# Reading the interface between a minibinder and a DUF3841 protein

A tryptophan sits in a loop of the target, a DUF3841 domain-containing protein from Eubacteriales, with a leucine and a phenylalanine a few residues along. The starting binder, 63 residues with three helices, meets this greasy patch and the helices and loops around it. All structures here are computed, and every verdict on binding comes from a prediction of the interface rather than a measurement.

Target sequence: MRLWTIQDKAAYDDLCEKGVLHCDAALAGWLKDDLFRKSYDWLVGEMKGRVGEPPQGVEYPVWAWYLLLGKNVKPDLRRVEFRNYVGEHYVIEAEIPDEKILLSDEEYWHLVLNDSYFSDAPEDDDEAEELADKWFAGLPAQEQEQVKRESWKKVFDKACCPWTFVQATFWELRKEQIVSVRKFYGKAKPIEL

Starting binder: SRKRAVAEDIVERLASFSDAEPEGIERLAFENARFLQKVFGLPEEEFDVGDFVKSVIRAAAEQ

A model of the two together, with the target as the first chain:
């Protein structure tokens, strides 16, 4: 598959120096916060079962774009979806073997990130969604966890999702897989406390 | 809708964060900013992720 990953300067320099990119300390520092660790650990478990075990010393995948607005095309950096970058970044176009890739719907990935039940209710049927949520809330807590985690698998199924923004995860990016590189400077305001 | 319900839950979680976890508030807001922008129909031309995250952090700190 043809994919596009946006990486900061440190990650790009590391790829150039070592010939390989793995998810590194930036994501690990991000995962020190319990908010998202459950969701990313769940995805890692799904990747192991679906695309195989990671290389030794690799715990988390590289993330990339497969579809943008339903099309296999490079990011349009003028769009609102790409206005969150601060400073020097690189758009890396790569060809990754299909069997190494897990695809997911980016919009519904937010249900997983926010620990939410993904019901079978049609997206625009509020009555059906309400009934499904009542049923879920009536389950014992342990069953809720099992049912919720099983429901998250729908993010991998294009029949269950809009499939307009599709992300790809894979264990490693090798320098020889790179097709093109574009440097840009992200203009988002830094987050200051 | 399903997306709206999730978006409302995200906002409620942000509002319930304690002052002891400012980095968690920032990260939750940052990772969901584009999703919230889309679900609530905020104008693309005026949307700035940094400004949005700051406003959410400020609102959470005032509770």
């Amino acid at each position: 598959m043809r994919l596009w990953t946006i990486q900061d300067k440190a990650a790009y320099d590391d790829l150039c120096e070592k010939g390989v990119l793995h998810c590194d300390a930036a994501l690990a520092g991000w995962l020190k916060d319990d908010l998202f660790r459950k969701s990313y650990d769940w995805l890692v478990g799904e990747m192991k079962g679906r695309v195989g075990e990671p290389p030794q010393g690799v715990e988390y995948p590289v993330w990339a774009w497969y579809l943008l607005l339903g099309k296999n095309v490079k990011p349009d950096l003028r769009r609102v979806e790409f206005r969150n970058y601060v400073g020097e970044h690189y758009v890396i176009e790569a060809e990754i073997p299909d069997e190494k890739i897990l695809l997911s719907d980016e919009e519904y990935w937010h249900l997983v990130l926010n620990d939410s039940y993904f019901s079978d209710a049609p997206e625009d049927d509020d009555e059906a969604e309400e009934l499904a949520d009542k049923w879920f809330a009536g389950l014992p807590a342990q069953e809720q966890e099992q049912v919720k985690r099983e429901s998250w698998k729908k993010v991998f199924d294009k029949a269950c999702c809009p499939w307009t923004f599709v992300q790809a995860t894979f264990w490693e990016l090798r320098k020889e897989q790179i097709v093109s590189v574009r440097k840009f400077y992200g203009k988002a305001k830094p987050i200051e406390l | 809708s399903r997306k709206r319900a999730v978006a409302e839950d995200i906002v409620e979680r942000l509002a319930s964060f304690s002052d002891a976890e400012p980095e968690g508030i920032e990260r939750l807001a940052f990772e969901n900013a584009r999703f919230l922008q889309k679900v609530f129909g905020l104008p693309e031309e005026e949307f700035d992720v940094g400004d949005f995250v700051k406003s959410v952090i400020r609102a959470a700190a005032e509770q």

Changes always refer to binder residues. Each design is built on, and compared with, the current lead, initially the starting binder.

## 1. p.Ala5Tyr

With p.Ala5Tyr, computed binding goes down sharply. Ala5, in helix 1, only grazes target Glu129, and the tyrosine variant cannot be placed reliably. There may be no room for a large ring here. The starting binder remains the current lead.

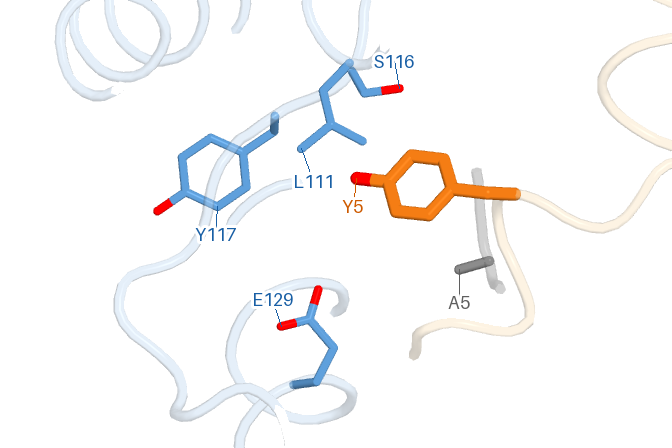
The p.Ala5Tyr change near target Leu111, Ser116, Tyr117 and Glu129, with the old side chain gray, the new one orange and target residues blue. Only one of the repeated predictions is pictured each time, with dashes for its possible hydrogen bonds; the description keeps to bonds found in a majority of the models.

## 2. p.Ser55Ala

Predicted binding is weaker after p.Ser55Ala, and the change is dropped. Ser55, in helix 3, has no consistent contact with the target, yet the variant's placement becomes uncertain. The contacts do not explain this result.

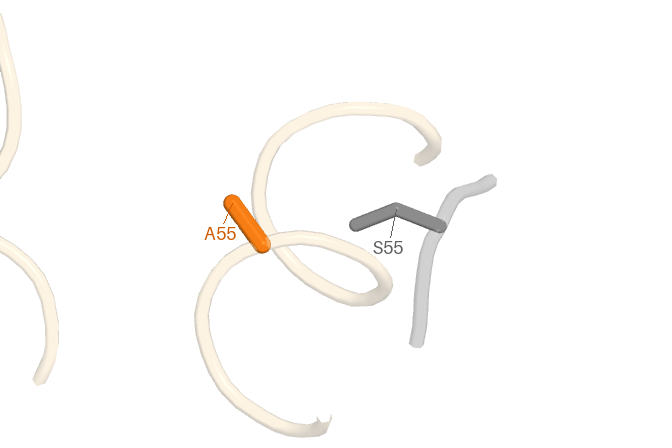
The p.Ser55Ala variant laid onto the earlier pose, with no target residue close enough to draw.

## 3. p.Arg27Ala

The modelled interface deteriorates with p.Arg27Ala. Arg27, in helix 2, lies against target Trp30, while the alanine variant has no dependable pose. A methyl group is probably too short to cover the indole ring. Arginine stays.

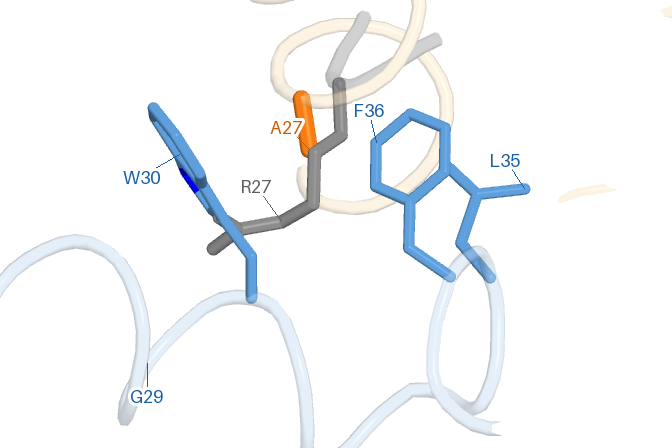
The p.Arg27Ala change beside target Gly29, Trp30, Leu35 and Phe36.

## 4. p.Val49Gln + p.Lys54Arg

Together, p.Val49Gln + p.Lys54Arg make the modelled interaction stronger, and this design becomes the current lead. Both sit in helix 3. Gln49 rests against target Asn84, as valine did, but offers a polar amide. Lys54 brushed target Pro190 and Glu192; Arg54 brushes Lys189, Pro190 and Ile191.

Elsewhere, binder Glu23 replaces Ile57 against target Leu193, binder Arg27 gains a hydrogen bond to the backbone of target Gly29, and binder Asp51 loses its salt bridge to target Lys189. Neither change can be credited alone.

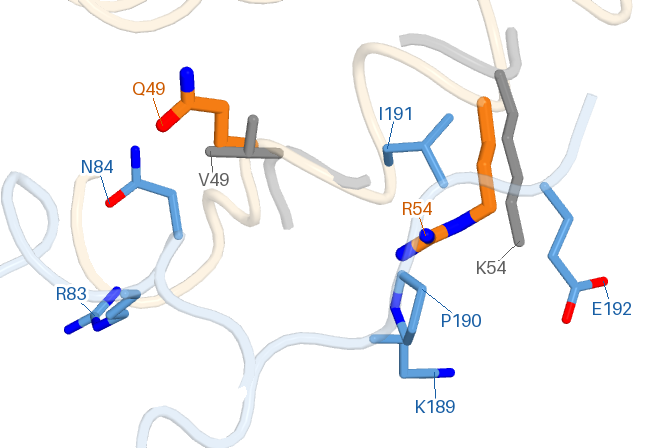
The p.Val49Gln + p.Lys54Arg changes near target Arg83, Asn84 and Lys189 through Glu192.

## 5. p.Phe47Leu

After p.Phe47Leu, computed binding goes down. Phe47, in the loop before helix 3, leans on target Val80 and forms a backbone hydrogen bond to Arg83. Leucine keeps no lasting contact, suggesting that it lacks the ring's reach. Despite new contacts elsewhere, including binder Gln37 against Val80, the change is discarded.

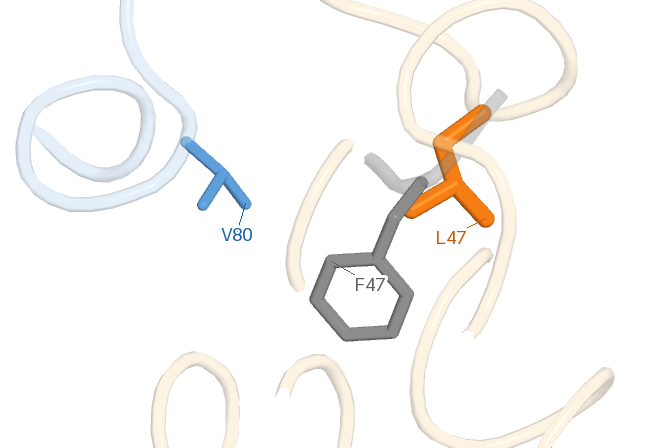
The p.Phe47Leu change next to target Val80.

## 6. p.Glu31Phe

For p.Glu31Phe, predicted binding is much weaker, so glutamate stays. Both residues at this helix 2 position touch target Phe36 and make a backbone hydrogen bond to His110, and phenylalanine also reaches Trp30. The added contact does not account for the loss; perhaps the site needs a polar or slimmer group.

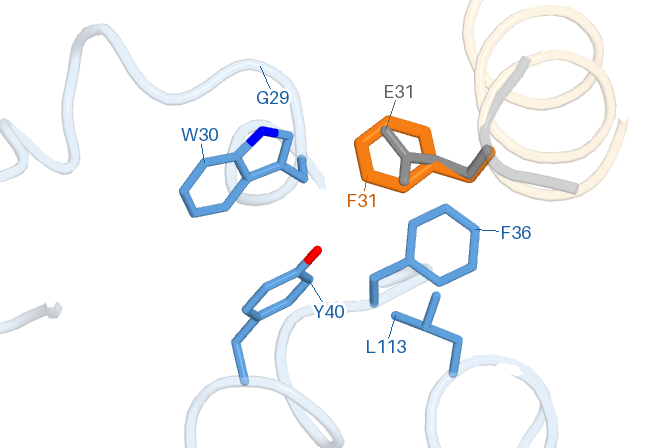
The p.Glu31Phe change among target Trp30, Phe36, Tyr40 and Leu113.

## 7. p.Leu28Ile

The change p.Leu28Ile makes the modelled interface deteriorate markedly and is not kept. Leu28, in helix 2, sits against target Phe36. Isoleucine touches Leu35 as well, but binder Arg27 loses its hydrogen bond to target Gly29. Branching close to the backbone may disturb the helix or its fit, even though the two side chains are isomers.

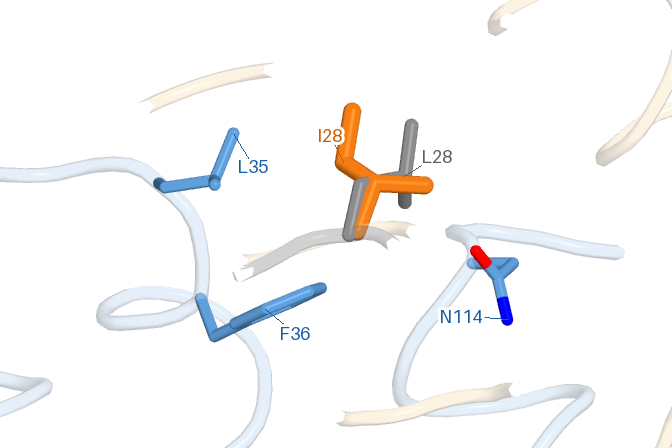
The p.Leu28Ile change near target Leu35, Phe36 and Asn114.

## 8. p.Gln49Pro

The modelled interaction gets weaker with p.Gln49Pro, and glutamine is retained. Contact at the start of helix 3 moves from target Asn84 to Arg83. Binder Glu23 and Glu26 leave target Leu193, and binder Arg2 loses a salt bridge to target Glu123. Proline's rigid backbone may shift how the whole binder sits.

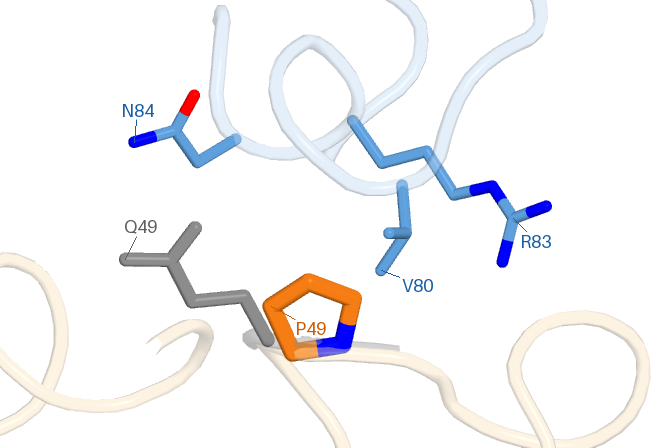
The p.Gln49Pro change beside target Val80, Arg83 and Asn84.

## 9. p.Arg27His

With p.Arg27His, predicted binding is stronger, giving a new current lead. Arginine touched target Trp30, hydrogen-bonded to the Gly29 backbone and formed a salt bridge with Asp33. Histidine nestles among Trp30, Lys32, Asp33, Leu35 and Phe36, and hydrogen-bonds to Asp33. Its compact ring seems to suit this mixed pocket, offering a flat face to greasy neighbours and a polar edge to the acid. Alanine offered neither.

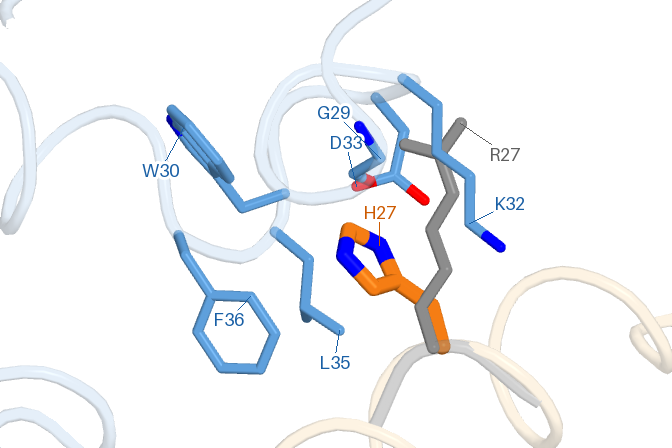
The p.Arg27His change among target Gly29, Trp30, Lys32, Asp33, Leu35 and Phe36.

## 10. p.Gly24Lys

Computed binding goes up with p.Gly24Lys, which joins the current lead. Gly24, early in helix 2, scarcely reaches target Leu35, whereas lysine lies against it. The hydrocarbon part of lysine plausibly covers the leucine, and replacing glycine may also steady the helix.

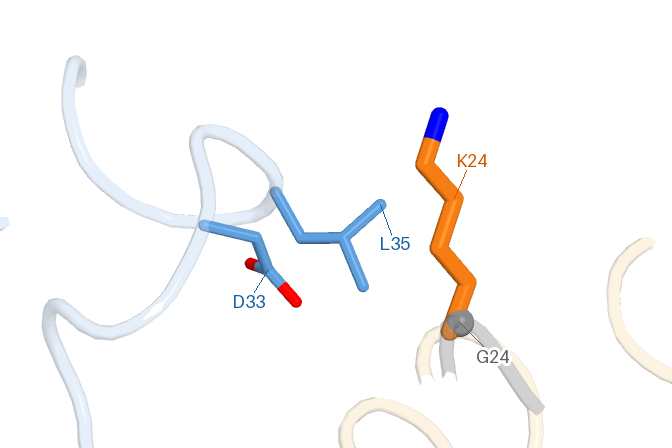
The p.Gly24Lys change near target Asp33 and Leu35.

## 11. p.Ser1Gly

The change p.Ser1Gly leaves predicted binding about the same and is not adopted. The binder's first residue hydrogen-bonds to target Asp126 through its backbone, which glycine does too. Binder Arg2 loses a hydrogen bond to target Ser119 at little apparent cost.

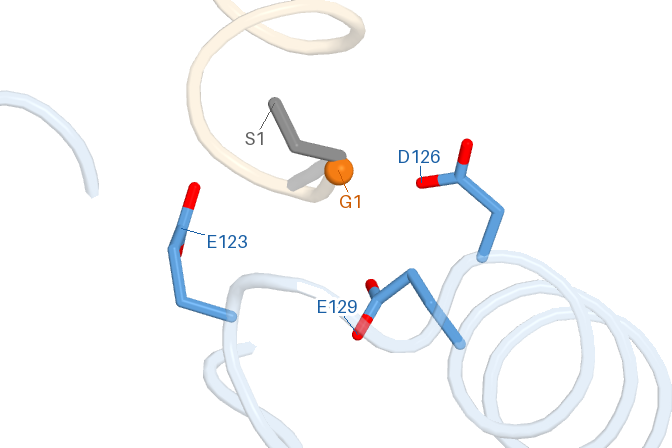
The p.Ser1Gly change near target Glu123, Asp126 and Glu129.

## 12. p.Lys3Leu

After p.Lys3Leu, the modelled interaction gets far weaker. Lys3, in helix 1, runs along target Glu107 and Tyr108 and forms a salt bridge with Glu107. The leucine variant has no trustworthy pose. Losing the positive charge beside an acid is a likely cause, and lysine stays.

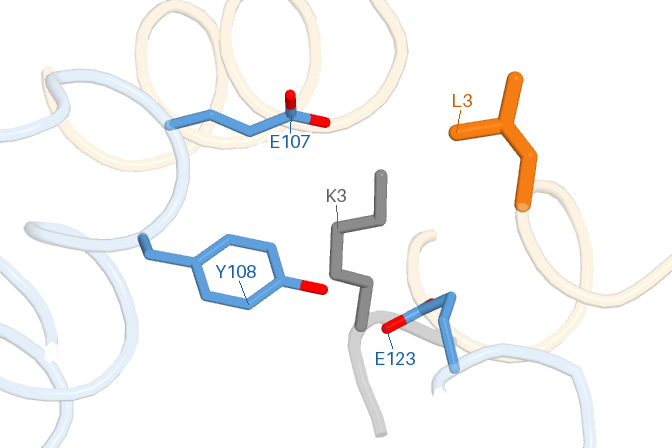
The p.Lys3Leu variant laid onto the earlier pose, near target Glu107, Tyr108 and Glu123.

## 13. p.Phe47Trp

Computed binding holds roughly level with p.Phe47Trp, so the current lead stands. Tryptophan covers target Val80 as phenylalanine does. Binder Arg34 gains contact with target Glu81, while binder Gln49 loses a hydrogen bond to target Asn84. A larger ring appears acceptable in this loop.

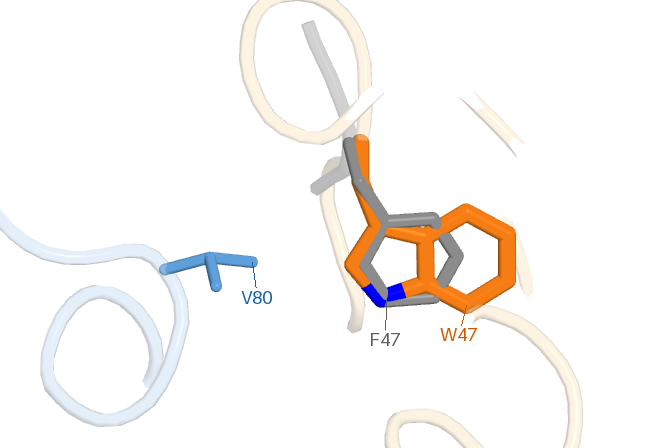
The p.Phe47Trp change next to target Val80.

## 14. p.Val6Leu

Predicted binding is much weaker for p.Val6Leu. Val6, in helix 1, meets target Leu111, and with leucine the binder's position becomes unreliable. The longer side chain may crowd a close approach between helix and target. Valine is kept.

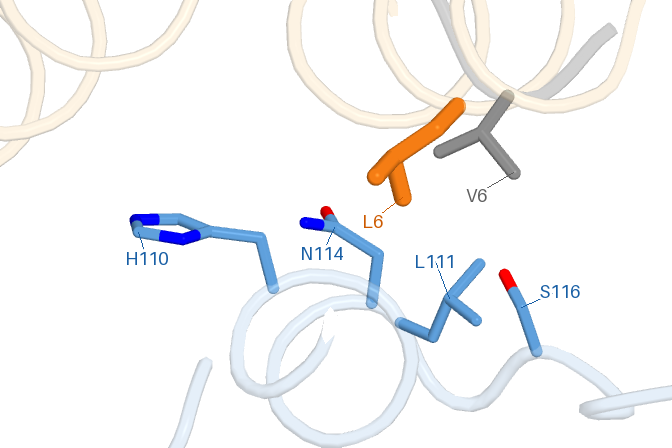
The p.Val6Leu change among target His110, Leu111, Asn114 and Ser116.

## 15. p.Phe35Asn

With p.Phe35Asn, the modelled interface deteriorates severely, and the change is set aside. Phe35, in helix 2, lies across target Glu107 and His110; the asparagine variant finds no convincing placement. A small amide probably cannot replace the ring's broad surface against this target helix.

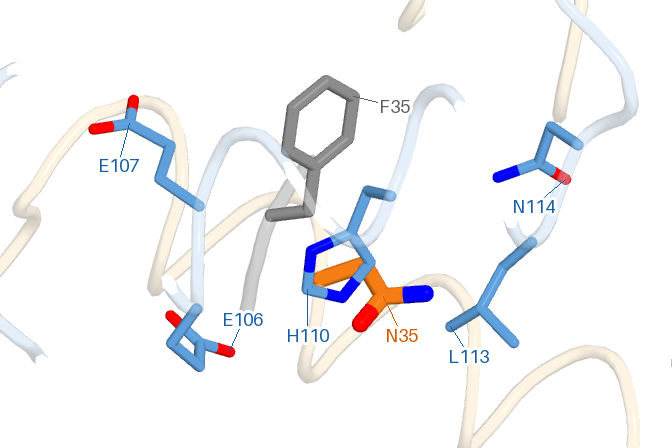
The p.Phe35Asn variant laid onto the earlier pose, near target Glu106, Glu107, His110 and Asn114.

## 16. p.Phe47Thr

The change p.Phe47Thr sends computed binding down steeply and is not carried forward. Threonine only skims target Val80, which phenylalanine covered, and contacts rearrange elsewhere: binder Glu26, for example, loses its salt bridge to target Lys32. Taken with leucine and tryptophan, this suggests that the loop needs a large aromatic side chain.

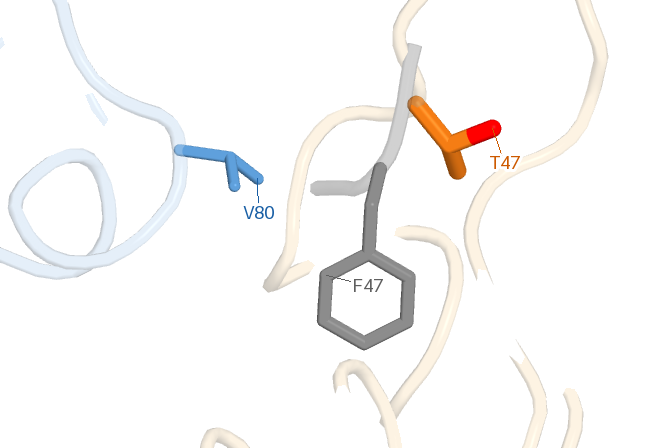
The p.Phe47Thr change next to target Val80.

## 17. p.Val6Ala

The modelled interaction is essentially unchanged by p.Val6Ala, and valine remains. Alanine loosens the contact with target Leu111, only brushing it and Ser116, while binder Arg2 loses contacts with Leu111 and Ser119. Beside the leucine result, this suggests that position 6 tolerates a gap better than extra bulk.

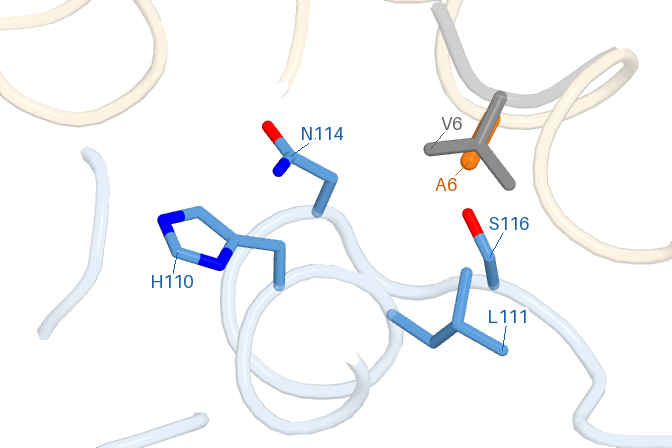
The p.Val6Ala change among target His110, Leu111, Asn114 and Ser116.

## 18. p.Glu44Leu

For p.Glu44Leu, predicted binding is far weaker, so glutamate stays. Leucine at this loop position preserves the contact with target Val80 and the backbone hydrogen bond to Arg83. It removes both a salt bridge to Arg79 and a like-charge approach to Glu81. The lost attraction may outweigh the relieved repulsion, although distant contacts shift too.

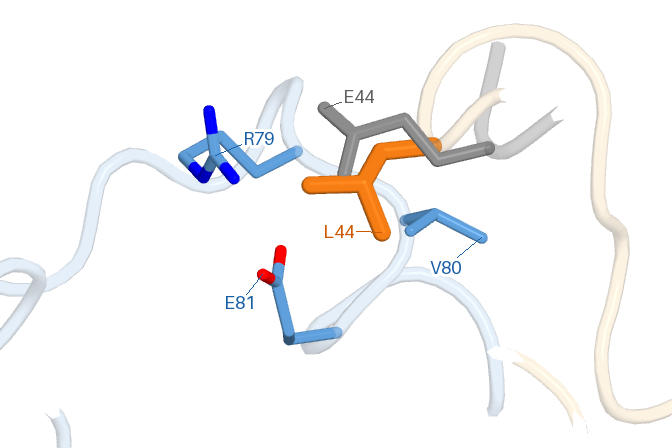
The p.Glu44Leu change beside target Arg79, Val80 and Glu81.

## What the target asks of a binder

The best design overall is design 10, carrying p.Gly24Lys + p.Arg27His + p.Val49Gln + p.Lys54Arg. Its predicted binding is much stronger than the starting binder's, and its interface is modelled with confidence.

Final binder: SRKRAVAEDIVERLASFSDAEPEKIEHLAFENARFLQKVFGLPEEEFDQGDFVRSVIRAAAEQ

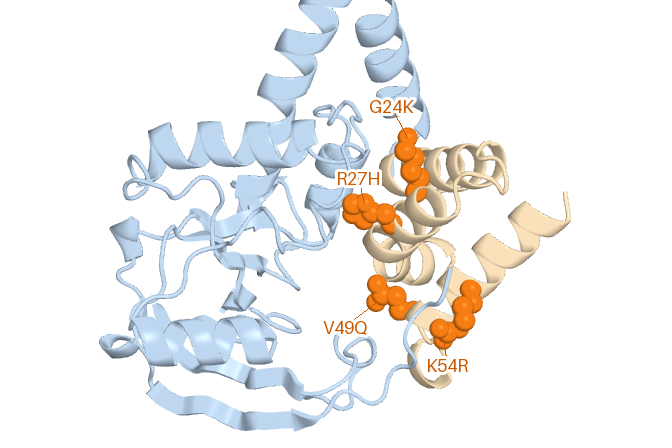
The whole final complex, with the target pale blue, the binder pale orange and side chains that differ from the start as orange spheres.

In helix 1, the predictions favor a positive charge at position 3 facing target Glu107, and small side chains at positions 5 and 6. Binder Arg2 also bridges to target Glu123 and Glu129, though it is never varied.

In helix 2, they favor lysine at 24, histidine at 27, leucine at 28 and glutamate at 31 around the target's loop from Trp30 to Phe36, with phenylalanine at 35 against target His110. The following loop does best with an acid at 44 for target Arg79 and an aromatic ring at 47 for target Val80. In helix 3, Gln49 and Arg54 are supported as a pair.

The predictions disfavor extra bulk at 5 and 6, leucine in place of the charges at 3 and 44, and small replacements at 27, 35 and 47. They also argue against isoleucine at 28, phenylalanine at 31, proline at 49 and, for unclear reasons, alanine at 55.